# Editing a minibinder against an RNase H family protein

The surface this binder covers is mostly a set of strands, with neighbouring loops and a short helical stretch, on an RNase H family protein from Enterocloster lavalensis. The 81-residue binder starts with its second and third helices and its tail against that surface. All structures and binding effects here come from computation, and none is an experimental result.

Target: MNRLTSQVNISITATPSKYCAVLAVEKGGTVHKKVVAEDRKASINSNTLQAAIAALKALNRPCMLDIYVNNDYMTGPIRNGWLTEWQRNGWRNARGREVKNRGQWQELAALMAPHSIRLTCTRDV

Starting binder: GEEEEEDDEELKRLLEEFREMFEKAGVDSEIIDFIAEANLEELRKAFRKRSASKKRIKKFLQIYYKIFSASDSSSELFALV

This is the structural model for those sequences.
């Protein structure tokens, strides 16, 4: 692991009325944190994406990210290669329909590109 | 049942320990409440399916404890938004 690349822990919690992302990084024996939270009336899935977007916007350089999320919505796109397939096929799901939350996924994919990401659903720990 | 009430009481106790630890670490109480409430319902659903245990709850809290026990210093890594 490159010692110049920071490892950041990100906790994402979302409900239909709010999201919260907490970023934490340990550097030199000290842990630093940042909280990003917003009231937002949307589906839990849309708020989960928005939390991830907000968290990554809070970073100013490439990092290794351990992202913990309280649902499994992001597992297929991030861990199972669906984002790469969507970029190739014009953002169509398996039924040939436009991917739900396409705009948020496009923004998140762009934000994710400089980082190394490990995703964990906290219900599975 | 009495077993479900005991499990719910144990969960409440663990969540109070969670709150106390993070209040001492300076985390905003509104944020603590939000995270606790959002995850409490999911943990209760897991109990009904016989999938949750004290070990799982403690591991869940340990993840958040590691994140929330950070000192409140800025890092050059974080952008101002």
């Amino acid at each position: 692991m490159n010692r110049l690349t920071s490892q950041v822990n990100i906790s994402i919690t979302a409900t239909p009325s709010k999201y919260c992302a907490v970023l934490a990084v340990e550097k030199g024996g000290t842990v630093h944190k940042k909280v990003v939270a917003e009231d937002r009336k949307a589906s839990i899935n849309s708020n989960t994406l928005q939390a991830a977007i907000a968290a990554l916007k809070a970073l100013n350089r490439p990092c290794m990210l351990d992202i913990y999320v309280n649902n499994d919505y992001m597992t297929g796109p991030i861990r199972n290669g669906w984002l790469t397939e969507w970029q190739r096929n014009g953002w169509r799901n398996a039924r040939g329909r436009e991917v739900k939350n396409r705009g948020q996924w496009q923004e998140l994919a762009a934000l994710m590109a400089p980082h190394s990401i490990r995703l964990t659903c906290t219900r599975d720990v | 049942g009495e077993e479900e009430e005991e499990d719910d009481e144990e969960l409440k106790r663990l969540l109070e320990e969670f709150r106390e630890m993070f209040e001492k670490a300076g985390v905003d109480s509104e944020i603590i409440d939000f995270i606790a409430e959002a995850n409490l319902e999911e943990l209760r659903k897991a109990f009904r399916k016989r999938s949750a245990s004290k070990k799982r709850i403690k591991k869940f809290l340990q993840i958040y404890y590691k994140i929330f026990s950070a000192s409140d210093s800025s890092s050059e890594l974080f952008a101002l938004v």

Each variant is made from, and compared with, the best design so far. Edited residues always belong to the binder.

## E42->Q, E76->N and F78->L

Q: E42 forms a salt bridge with target R123, E76 forms one with target K27, and F78 packs among target L23, V25 and L59. Do these edits weaken the interaction?

A: No, predicted binding is essentially unaffected, and the starting design stays. Both salt bridges vanish, and L78 packs only on target A58, suggesting that these contacts contribute little here.

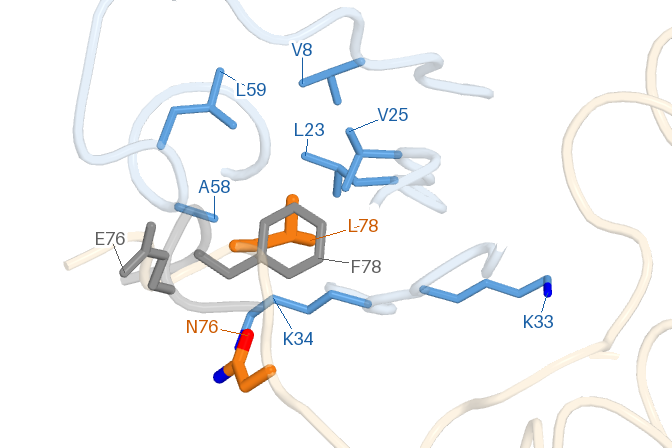
F78->L and E76->N near target L23, V25 and A58, with old side chains gray, new ones orange and target residues blue. The close-ups each come from a single predicted structure, whose polar contacts are dashed; the text goes by what most predictions agree on, which may be fewer bonds.

## F34->L and S73->G

Q: F34 lies against target T13, T15, K18, Y19 and C20, while S73 hydrogen-bonds to target H32. How would you characterise these edits?

A: Unfavourable: predicted binding suffers. The variant has no reliable placement on the target. Leucine may cover this patch less well than a flat ring, but glycine also removes a hydrogen-bonding side chain.

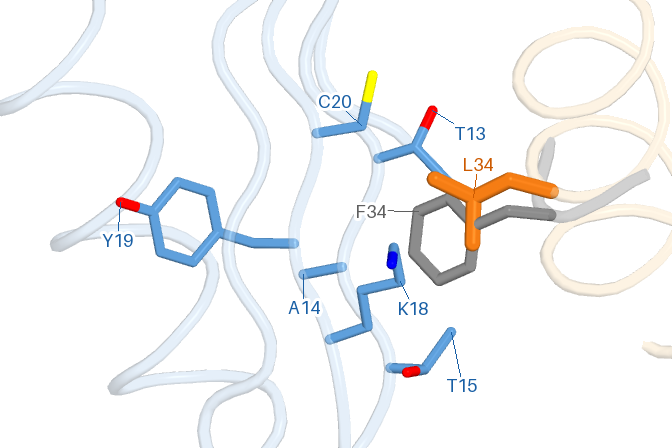
F34->L beside target T13, T15, K18, Y19 and C20.

## F68->A, S71->K and S74->D

Q: F68 rests on target V22, and S71 and S74 hydrogen-bond to target V31 and H32, respectively. Keep, cut or indifferent?

A: Indifferent; predicted binding is flat, so nothing carries forward. All three new residues merely graze the target. A new backbone hydrogen bond from binder A70 to target K33 may compensate.

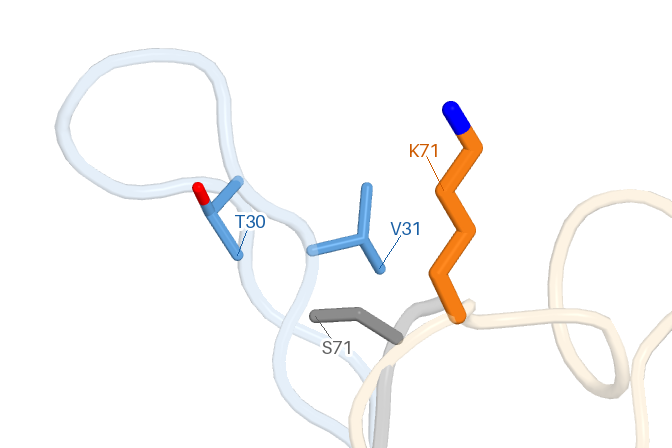
S71->K near target T30 and V31.

## I35->L, N39->T and Y64->K

Q: I35 brushes target T13 and C20, N39 scarcely reaches the target, and Y64 hydrogen-bonds to target S11. Do these edits make a better binder?

A: Yes, in the prediction, and all three carry forward. The binder shifts: L35 packs on target C20 and V22, K64 lies against target S11 and T122, and T39 makes no lasting contact. Leucine's shape may suit this nonpolar patch better, though no edit is tested alone.

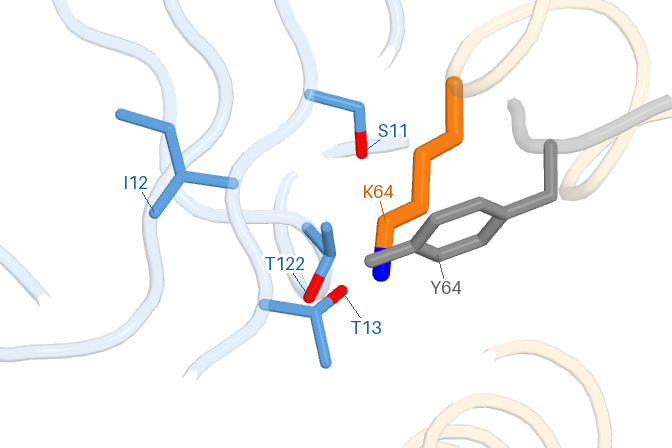
Y64->K among target S11, I12, T13 and T122.

## F34->M, L35->M and D72->V

Q: F34 and L35 cover the patch around target C20, and D72 forms a salt bridge with target K33. Do these edits weaken the interaction?

A: Yes, predicted binding weakens greatly, and the binder's position becomes uncertain. Flexible methionines may fit the patch less firmly, and valine cannot keep the salt bridge.

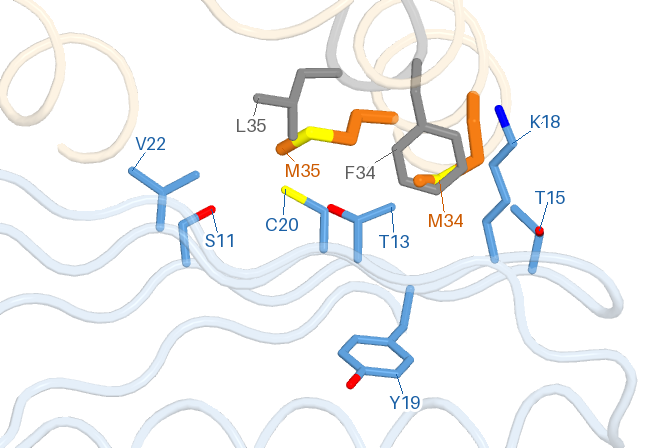
F34->M and L35->M near target T13, Y19, C20 and V22.

## F60->S and S71->V

Q: F60 packs against target T122 and V125, and S71 shares a backbone hydrogen bond with target V31. What is the effect of these edits?

A: Strongly unfavourable: predicted binding falls sharply, with no dependable bound arrangement. Valine could in principle keep a backbone bond, so replacing the large ring with a small polar serine is the likelier cause.

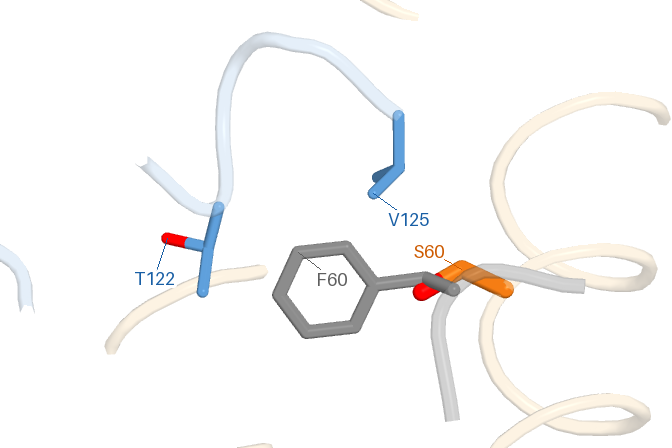
F60->S near target T122 and V125, with the variant laid onto the earlier pose.

## I63->L, K64->Q and L80->F

Q: I63 contacts target N9, Y68 and V125, K64 lies on target S11 and T122, and L80 has no stable contact. What is the call?

A: Cut; predicted binding worsens. In a shifted pose, L63 retains only target Y68, Q64 hydrogen-bonds to target S11, and F80 packs broadly around target V25. That extra tail packing apparently cannot offset the changes along the helices.

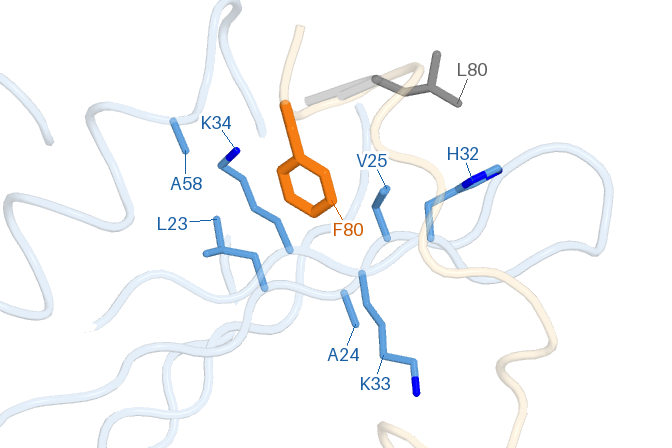
L80->F near target L23, V25, H32 and K34, with the old binder laid onto the new pose.

## E42->N, I63->Y and S75->D

Q: E42 grazes target T122, I63 packs on target Y68 and V125, and S75 contacts target K33 and K34. Is this variant a better binder?

A: No, it is predicted to be a worse one. Y63 keeps target Y68 but loses V125, D75 disengages, and N42 stays peripheral. The binder shifts, perhaps to fit the bulky tyrosine, bringing its K49 near the like-charged target R123.

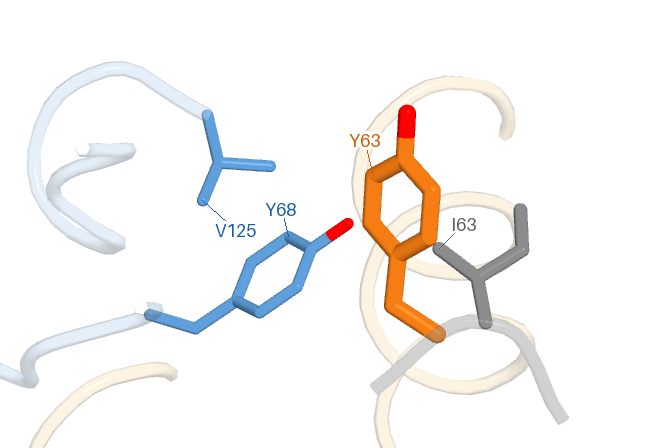
I63->Y beside target Y68 and V125.

## D28->E and F78->I

Q: D28 has no persistent target contact, while F78 packs widely, including on target V8, L23, V25 and L59. Do these edits weaken the interaction?

A: No, the predicted interaction tightens, and both edits carry forward. E28 remains unengaged, and I78 touches only target K34. Binder E42 gains a hydrogen bond to target Y68, and binder K64 a backbone one to target N9. These may help, but the contacts do not clearly explain the gain.

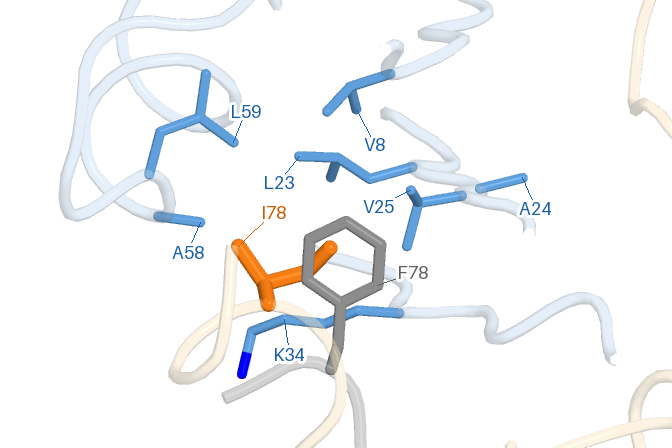
F78->I near target V8, L23, V25, K34 and L59.

## K66->R and S75->L

Q: K66 packs on target N9, and S75 only skims target K33. How does binding respond to these edits?

A: Unfavourably: predicted binding suffers. R66 reaches target A24 as well as N9, and L75 packs on target K33. The added contacts leave the decline unexplained.

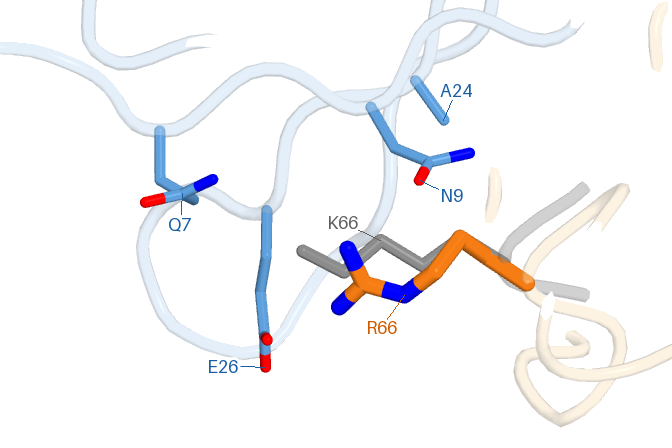
K66->R near target Q7, N9, A24 and E26.

## S71->K and S74->D

Q: S71 hydrogen-bonds to target T30 and the backbone of V31, and S74 brushes target K33. Keep, cut or indifferent?

A: Cut; predicted binding worsens. K71 keeps the backbone bond but loses target T30, and D74 makes no lasting contact. These edits were part of a neutral variant earlier, so their cost may depend on context, such as the T30 bond available here.

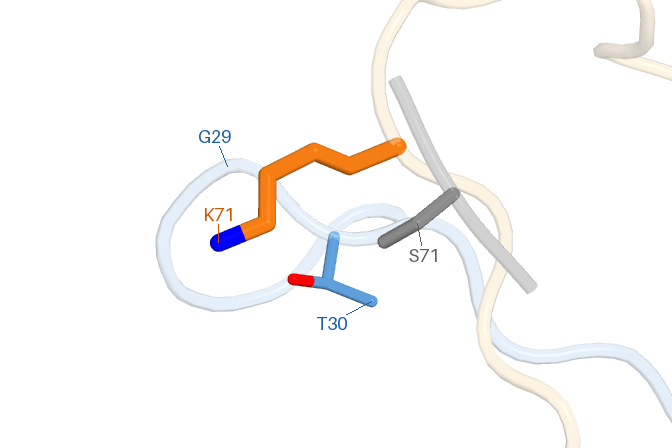
S71->K near target G29 and T30.

## E42->L and I63->R

Q: E42 hydrogen-bonds to target Y68, and I63 packs against target V125. Do these edits improve the binder?

A: No, the model makes it worse. L42 cannot keep the hydrogen bond. R63 bonds to target Y68 instead and, through its backbone, to target N9, but leaves V125. A charged side chain may be a poor substitute for compact nonpolar packing here.

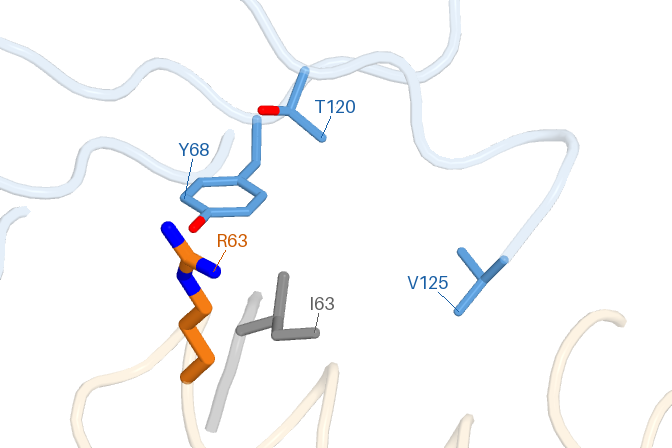
I63->R among target Y68, T120 and V125.

## L35->W, Y65->N and D72->I

Q: L35 sits on target C20 and V22, Y65 on target S11 and V22, and D72 pairs with target K33. Do these edits weaken the interaction?

A: Yes, predicted binding is far weaker, and no trustworthy pose emerges. Tryptophan may crowd the patch, while the other edits remove a ring and a salt bridge. Any of them could be responsible.

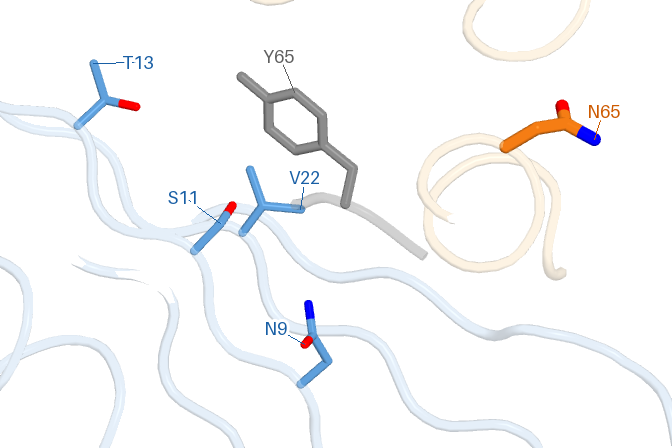
Y65->N near target S11 and V22, with the variant laid onto the earlier pose.

## F34->H, F60->Y and I63->V

Q: F34 covers target T13, T15, K18 and C20, while F60 and I63 both meet target V125. How would you characterise these edits?

A: Very unfavourable: predicted binding drops steeply. H34 hydrogen-bonds to target T13 but loses T15 and C20. Y60 stays on target V125, and V63 packs on target Y68. The smaller, more polar ring at 34 is a plausible, unisolated cause.

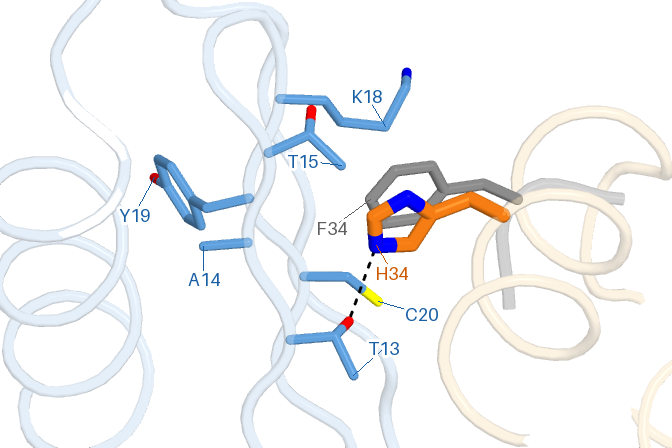
F34->H beside target T13, T15, K18 and C20.

## R50->D and A52->V

Q: Neither R50, in a loop, nor A52, in the third helix, has a steady target contact. What is the call?

A: Keep; predicted binding improves greatly, and both edits carry forward. Neither new residue engages the target, but the binder shifts. Its F34 gains target Y19, its L35 gains target T13, and its E42 hydrogen-bonds to target N70. The effect is probably indirect, perhaps through how the loop positions the helices.

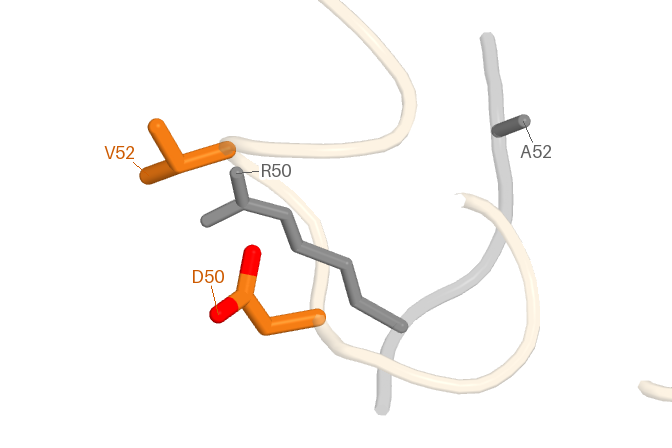
R50->D and A52->V, with the old binder laid onto the new pose and no target residue close enough to draw.

## F68->A and L80->G

Q: F68 packs on target V22, and L80 on target V25. Do these edits make a better binder?

A: No, a far worse one in the prediction. Both small residues lose contact, the pose shifts, and binder E42 loses its bond to target N70. F68->A was tolerated in an earlier combination, so either L80 matters more or the current pose depends more on F68.

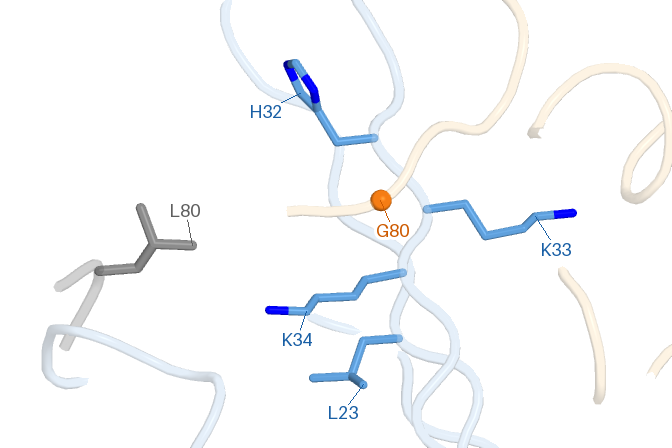
L80->G near target L23, H32, K33 and K34, with the old binder laid onto the new pose.

## F34->L and K59->Y

Q: F34 spans target T13 to T15 and K18 to C20, and K59 lies against target V125. Do these edits weaken the interaction?

A: Yes, predicted binding weakens greatly. Y59 keeps target V125, but L34 loses target T13 and A14. This again suggests that leucine covers too little of the patch, although tyrosine may share the blame.

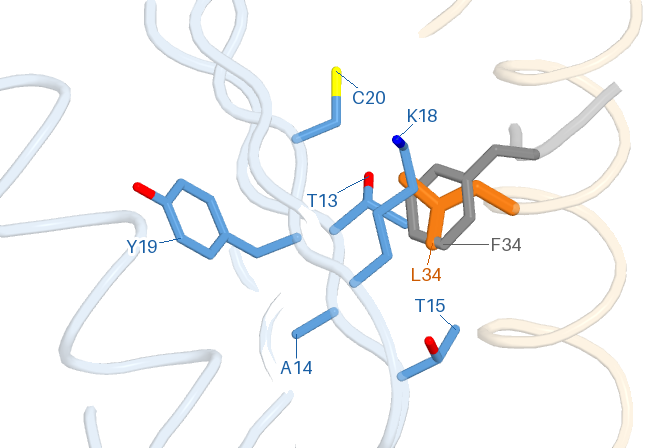
F34->L beside target T13, A14, T15 and Y19.

## E23->K, A70->G and S71->K

Q: E23 has no regular target contact, and A70 and S71 only graze target V31. What is the effect of these edits?

A: Strongly unfavourable: predicted binding is much poorer. K23 remains unengaged, G70 skims the target, and K71 forms backbone bonds with target G29 and V31. Meanwhile binder F34, L35 and E42 lose target Y19, T13 and N70, respectively. The altered loop may draw the helices out of position.

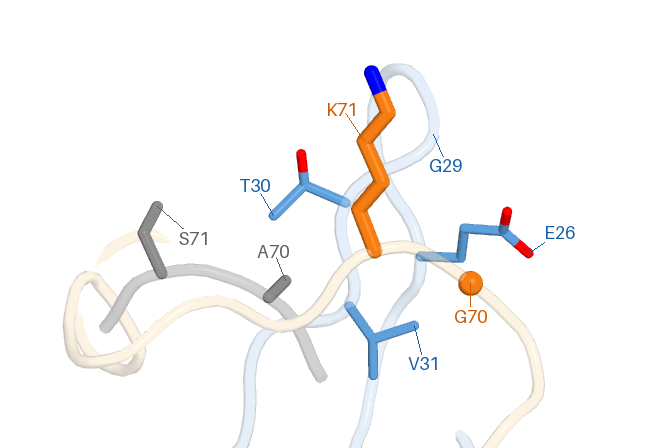
S71->K and A70->G near target E26, G29, T30 and V31, with the old binder laid onto the new pose.

## What this target wants from a binder

The best design overall carries D28->E, I35->L, N39->T, R50->D, A52->V, Y64->K and F78->I. It has a confidently modelled interface and is predicted to bind far better than the start.

Final binder: GEEEEEDDEELKRLLEEFREMFEKAGVESEIIDFLAEATLEELRKAFRKDSVSKKRIKKFLQIKYKIFSASDSSSELIALV

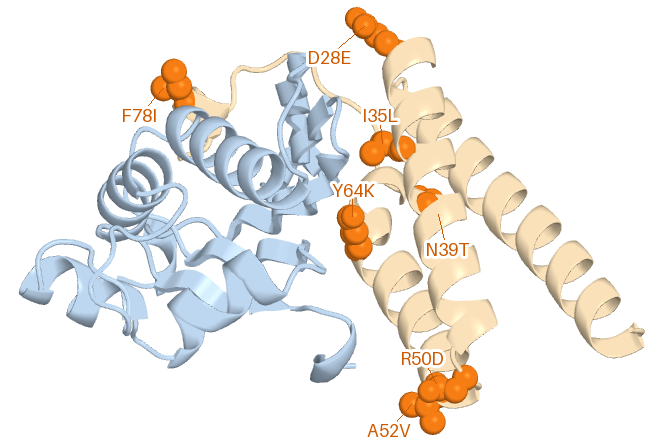
The final complex, with the target pale blue, the binder pale orange and side chains that differ from the start as orange spheres.

On the binder's second helix, the predictions favor phenylalanine at 34, spread across target T13 to T15 and K18 to C20, with leucine beside it at 35. Polar contacts flank them: binder E30 pairs with target K18, and binder E42 hydrogen-bonds to target N70.

On the third helix, they favor phenylalanine at 60, against target Y68 to N70 and T120 to T122, and isoleucine at 63, on target Y68. Lysine at 64 suits the polar strand, hydrogen-bonding to target T13 and the backbone of I12. Binder I67, F68 and L80 add nonpolar cover over target V22, A24 and V25. Away from the interface, the D50 and V52 pair is favored too.

The predictions argue against replacing binder F34, L35, F60 or I63, or trimming F68 and L80 together. Every such variant fares worse, though each combines edits, so individual blame is inferred. Extra loop or tail contacts are no dependable gain, and the models favor preserving the fit of the helices instead.